# Mutating a helical minibinder against a DeoR family regulator

The starting design is a 64-residue minibinder that lays its first and third helices against a DeoR family transcriptional regulator from Rhodobacterales. All structures and outcomes here come from a structure prediction model, with no experimental check.

Target: MSKYEKEILDTVALHGTVSVMALADQLKVTDQTIRRIVKPMVERGEIRKVHGAIVAVNESNDPPLTKRLVANRQEKAIIARTVAEVVPNGATLAIDTGSTSSFVAQALSQHRDLTVVTNSAHIAAVLALSEGNQVYMAGTQLRSHDGAAFDQSAFEVVSRFTVDMTILSASLVHPELGFLANDQHEVDMAIAMSRIADRRIMAVDHSKWMARKANAPLRMPVMRPDDILVTDRAPDAAYDDLLADLDLRLPRH

Starting binder: MSVLERMTKEELKEVGQILYAMLLAQGKVDKKEVQEIFEKILDADKEEAYKLVEELVRMLRKNQ

Folding the sequences together gives this model.
Amino acid sequence: MSKYEKEILDTVALHGTVSVMALADQLKVTDQTIRRIVKPMVERGEIRKVHGAIVAVNESNDPPLTKRLVANRQEKAIIARTVAEVVPNGATLAIDTGSTSSFVAQALSQHRDLTVVTNSAHIAAVLALSEGNQVYMAGTQLRSHDGAAFDQSAFEVVSRFTVDMTILSASLVHPELGFLANDQHEVDMAIAMSRIADRRIMAVDHSKWMARKANAPLRMPVMRPDDILVTDRAPDAAYDDLLADLDLRLPRH
Amino acid sequence: MSVLERMTKEELKEVGQILYAMLLAQGKVDKKEVQEIFEKILDADKEEAYKLVEELVRMLRKNQ
């Protein structure tokens, strides 16, 4: 490992995300030189490159879903109830995987006559037992850390639906970059679900408004006018432009 | 015809693990009771695992 490669790894590990320009300044080389040095590092999977920035790669995957279910659980439960209030009985839904989506599925278990496509086995299980529901599992190869499918058949199944709403979440919300995530498969599925839906419901708790660029470099699908944003706490004014056309829903209390 | 009836034994165990974690995160259930159900799922055949998973789902719904 070269001196430059080691310093890039150490800097990215310390800060999580660092610009190519900042690395160039630190190493006293050109941006082009940094891009040349990092290219093989990206190809080896040691770092990621996103929009002129170098991003740390976690040696482990995201925390298991079981750990994420505990984090901010009260906020996620409040958000899930607010989502359930927006969703009528008889709705057709696409629901992705995630801890927030898990709370939403629980809140929706009191609904009837839903049509649901999901790539999450436990979300399918939670919703399949409600009266009149028709639940479709998209995909067959489940990931061990969250029980969700991202194989080609999952995308094929999703693509065959048209739904009233898709329910999405995000790892982070940046005022300029929008809703962000840290897993490419999850972003790809969110894009697929957004494509088949009339409206998107984006559900995020207030911890996501405190942008930590290092944790979520991938862009979720772009929200459209009159799509719904559900959160437990409105963000500060820095987010006004991002949220201007969205239907913001807050819990009543 | 339900999606649960189509799941393999290993899929039902994975679902059971997550449902168990969801019930514990709620904090509204007897931890010992839920743990006993989950432990039975780990050793169950497919038909028994299916019934135990359904029981966990019903517990989750009741505590809504």

In the text, residues numbered up to 64 are the binder's, and higher numbers are the target's. V3, L4 and M7, in the opening loop, cover a nonpolar patch around A121, A124 and A125. Helix 1 sets I18 against L65, H122 and D146, and M22 against L69 and S102. Helix 3 brings V57 onto A125, V126 and L129.

Each round mutates the parent, the best design so far, which is replaced only by an improvement.

## Round 1: V3A and Q17N

This pair is predicted to bind worse. A3 still touches V135 but loses A124, while N17 gives up a faint contact with T66. Shorter side chains probably cover the target less well.

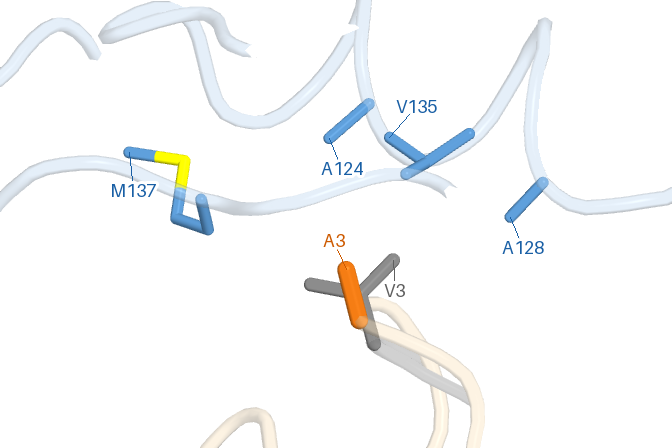
V3A near target A124 and V135, with the old side chain gray, the new one orange and target residues blue. These views use one predicted model apiece and draw its polar contacts as dashes; the text follows the consensus of the predictions, so the two can differ.

## Round 2: E11K and I18Q

Predicted binding falls sharply, and the model cannot place the binder with confidence. E11 loses its place on L142, as does I18 by L65 and H122. A polar amide may suit I18's site poorly, though the charge reversal could also contribute.

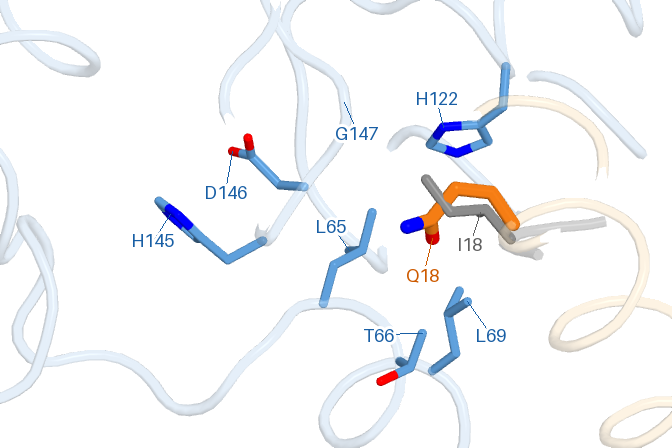
I18Q beside target L65, H122 and D146.

## Round 3: L4E and E54D

By the model, this variant is far less likely to bind. No reliable pose emerges. In the parent, L4 rests on A125 and E54 on L129, so the mutations plausibly put charge on a nonpolar patch and shorten the reach to L129.

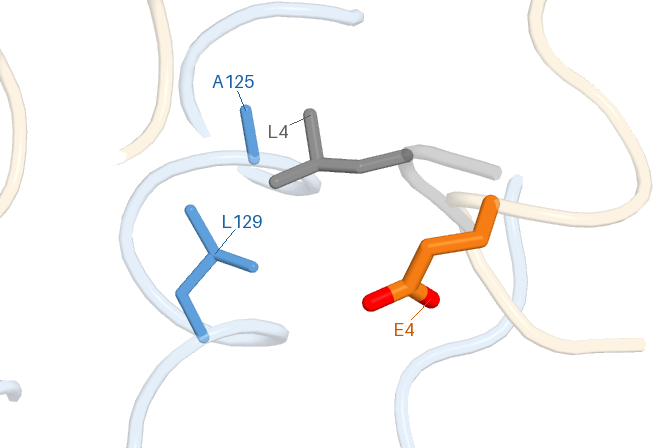
L4E with target A125 and L129.

## Round 4: L4A, E14R, E54D and L60K

These mutations are predicted to bind much worse. Again the pose is uncertain. The side chains covering A125 and L129 shrink, and positive charges replace E14, near R143, and L60, near V126. Any of these could be responsible.

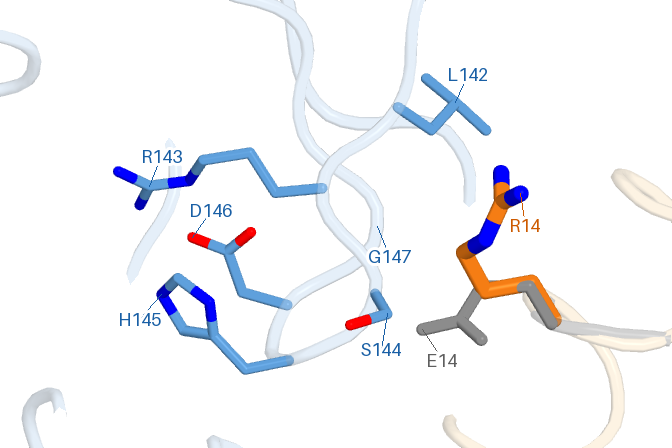
E14R near target R143, S144 and G147, with the variant laid onto the parent's pose.

## Round 5: Q26S and R61H

The variant is predicted to bind far better and becomes the parent. S26 drops the hydrogen bond to Q106. R61's bonds to S130 and the S109 backbone give way to H61 packing against S109 and L129 and bonding to the V126 backbone, while its own backbone bonds to Q110. A compact ring that both packs and bonds may suit this spot, although Q26S could share the credit.

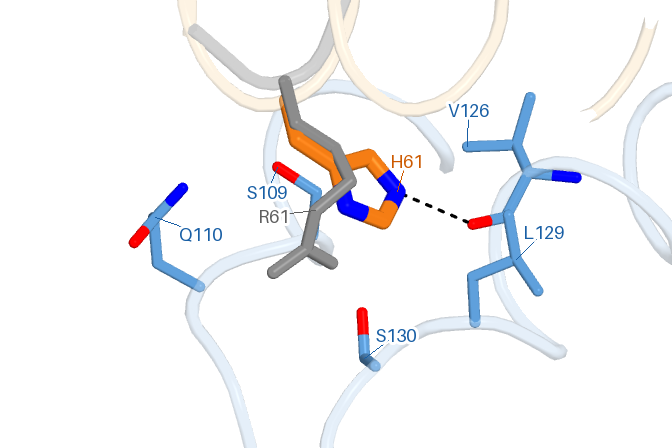
R61H among target S109, Q110, V126 and L129.

## Round 6: E11Q, K31E, L52G and Q64N

Predicted binding improves, and all four mutations carry forward. Q11 stays on L142 and adds a hydrogen bond to the T140 backbone, something an amide can donate and a carboxylate cannot. N64 trades Q110 for contact with Q106 and a bond to S109. Positions 31 and 52 make no lasting target contact, so the amides are the likelier contributors.

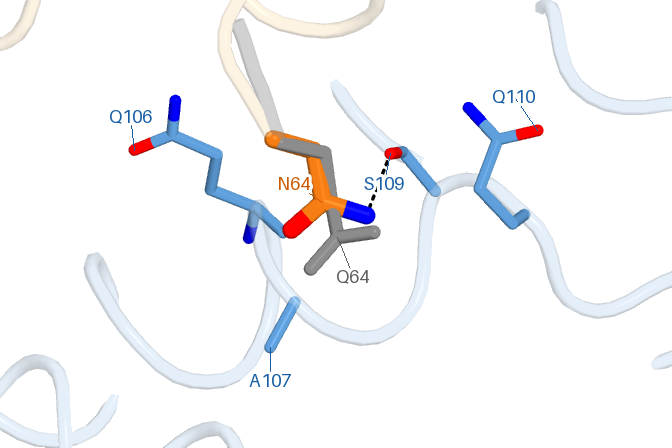
Q64N beside target Q106, A107, S109 and Q110.

## Round 7: I18N, L19H, M22Y and E54V

The model rates this variant far less likely to bind. It finds no dependable pose. Nonpolar I18, L19 and M22, which face the target around L65, H122 and L69, all acquire polar groups, while the side chain on L129 shortens. As in round 2, a polar residue at 18 is a suspect, but is not tested alone.

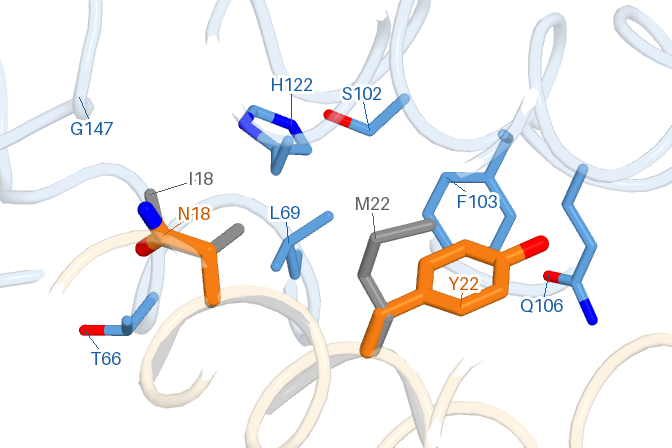
M22Y and I18N near target L69, S102 and H122, with the variant laid onto the parent's pose.

## Round 8: V3A and L24D

Binding is predicted to worsen. V3 sits against A124, V135 and M137, whereas alanine only grazes the last two. D24 loses a light touch on R73. V3A has now featured in two setbacks, suggesting that this patch needs valine's bulk.

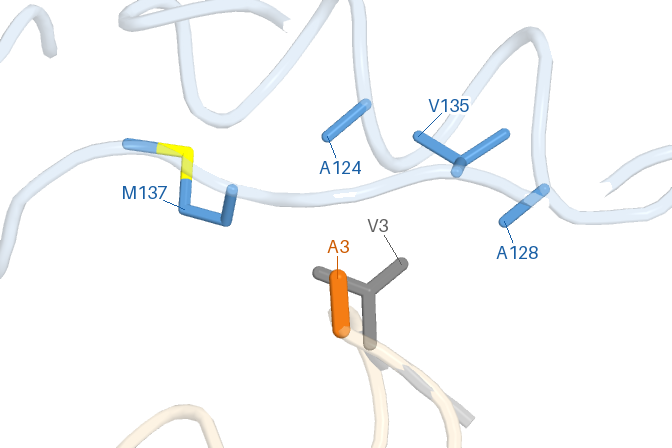
V3A facing target A124, V135 and M137.

## Round 9: Q11K, Q35D, H61F and N63L

This set is less likely to bind, by the model. K11 preserves Q11's contacts, D35 stays off the target and L63 still skims Q106. F61 packs on S109 and V126, but its ring cannot hydrogen-bond to the V126 backbone, which may explain the decline. V57 also slips off A125.

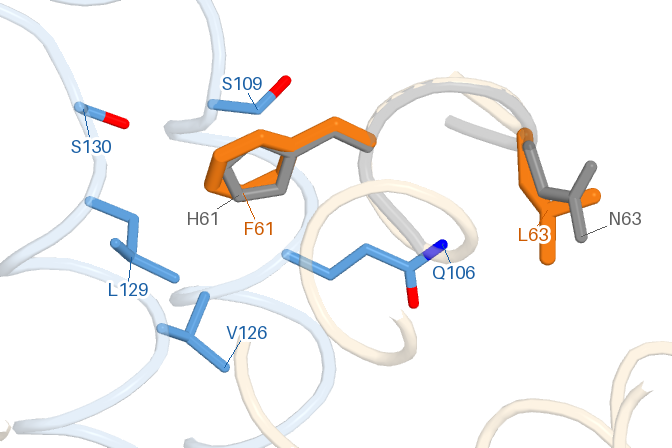
H61F and N63L near target Q106, S109 and V126, with the parent laid onto the new pose.

## Round 10: F38Y and G52L

Predicted binding is about the same, so the parent stays. Neither position touches the target consistently, before or after.

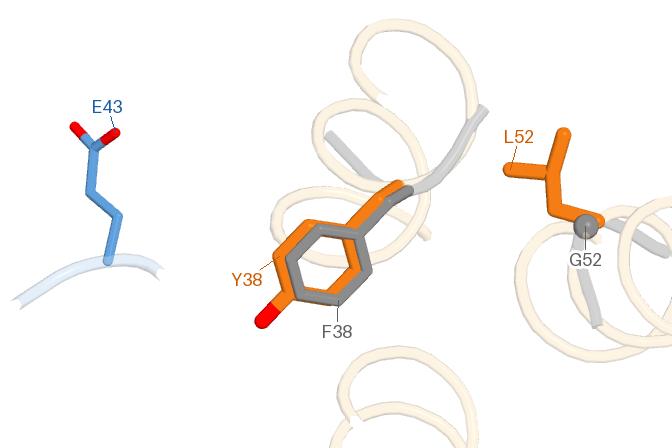
F38Y and G52L, shown with target E43.

## Round 11: M22W and E39R

The pair is predicted to bind better and becomes the parent. W22 keeps methionine's contacts with L69 and S102 and extends to F103 and Q106. N64 gains a bond to the Q106 backbone, while the contacts of I18 with D146, H61 with L129 and N64 with A107 fade. Since R39 makes no regular target contact, the broad indole ring is the likely source of the gain.

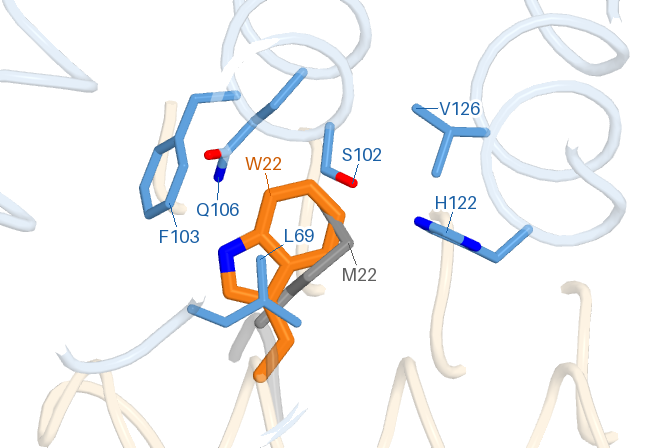
M22W against target L69, S102, F103 and Q106.

## Round 12: V3Q, Q11H, I18M and N63H

The model expects worse binding. Q3 loses A124, yet H11 keeps the T140 bond, M18 adds T66 and D146, and H63 still brushes Q106. Putting a polar group on V3's nonpolar patch may be costly, but the contacts offer no clear explanation.

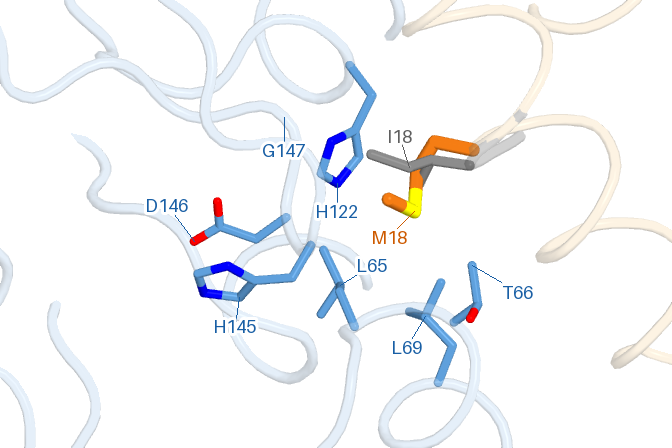
I18M among target L65, T66, H122 and D146.

## Round 13: M1H and E14I

The prediction hardly moves, and neither mutation is kept. Position 1 stays off the target, and I14 touches S144 where E14 touched L142, apparently an even trade.

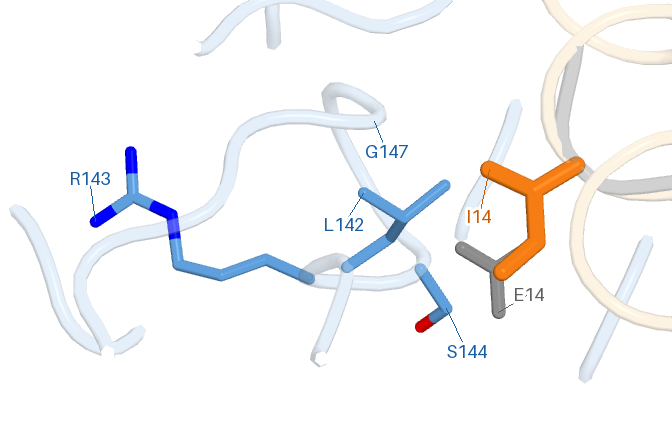
E14I near target L142 and S144, with the parent laid onto the new pose.

## Round 14: K32E and N63L

Predicted binding is essentially unchanged, leaving the parent in place. Position 32 has no stable contact, and leucine grazes Q106 just as asparagine does. This hints that N63L was not the trouble in round 9.

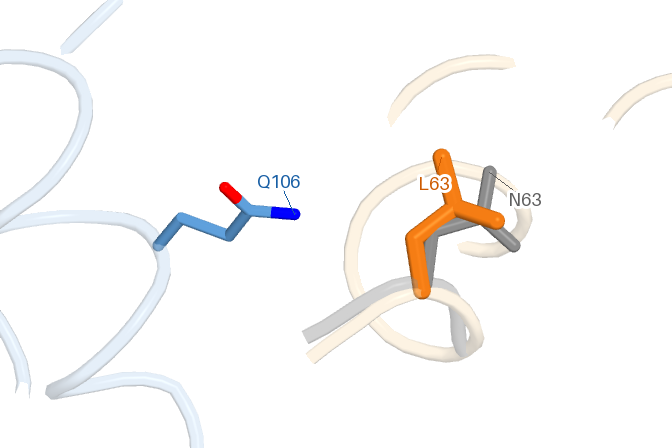
N63L beside target Q106.

## Round 15: M7Q and S26E

This variant is predicted to bind worse. Q7 only skims A121, where methionine packs against it. E26 restores a hydrogen bond from position 26 to Q106, without a net benefit. Lost nonpolar packing or the longer, charged residue at 26 could be the cause.

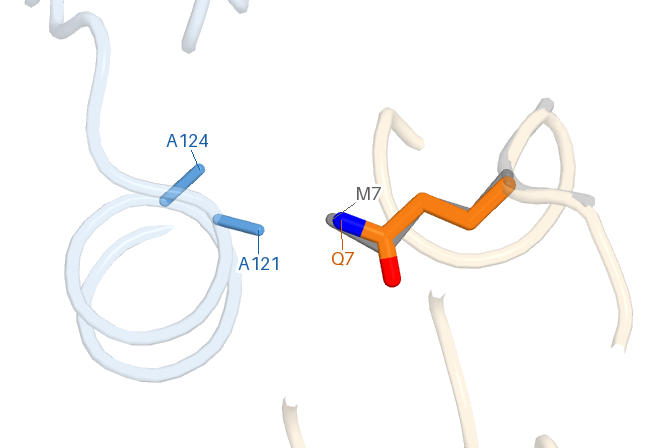
M7Q near target A121 and A124.

## What the target wants

The best design comes from round 11 and carries E11Q, M22W, Q26S, K31E, E39R, L52G, R61H and Q64N. It is predicted to bind far better than the start, with a confidently modelled interface.

Final binder: MSVLERMTKEQLKEVGQILYAWLLASGKVDEKEVQEIFRKILDADKEEAYKGVEELVRMLHKNN

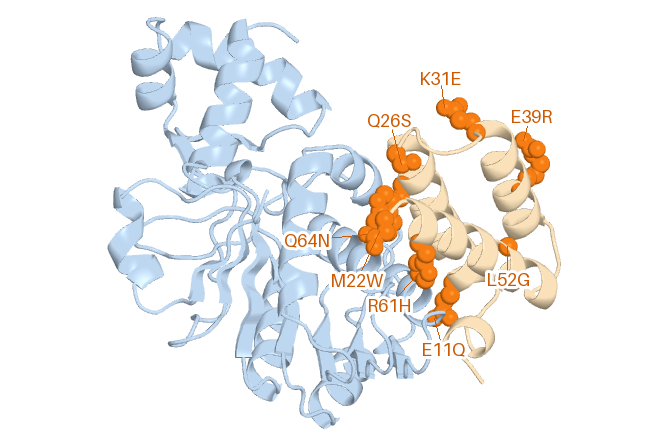
The final complex, with the target pale blue, the binder pale orange and side chains that differ from the start as orange spheres.

The predictions favor nonpolar coverage: V3, L4 and M7 over the target's alanine-rich patch, V15 and I18 against H122, and V57 on A125, V126 and L129. They also favor tryptophan at 22, spanning L69 to Q106, and keeping E54 against L129.

Around this core, the preferred residues combine packing with hydrogen bonds to the target backbone: Q11 at T140, H61 at V126 and N64 at Q106. A small serine suffices at 26.

The changes to avoid appear to be shrinking residue 3 or 4, making 3, 4, 7 or 18 polar, shortening 54, and removing the hydrogen-bonding ability of 61. Because mutations always arrive in groups, each of these preferences remains an inference.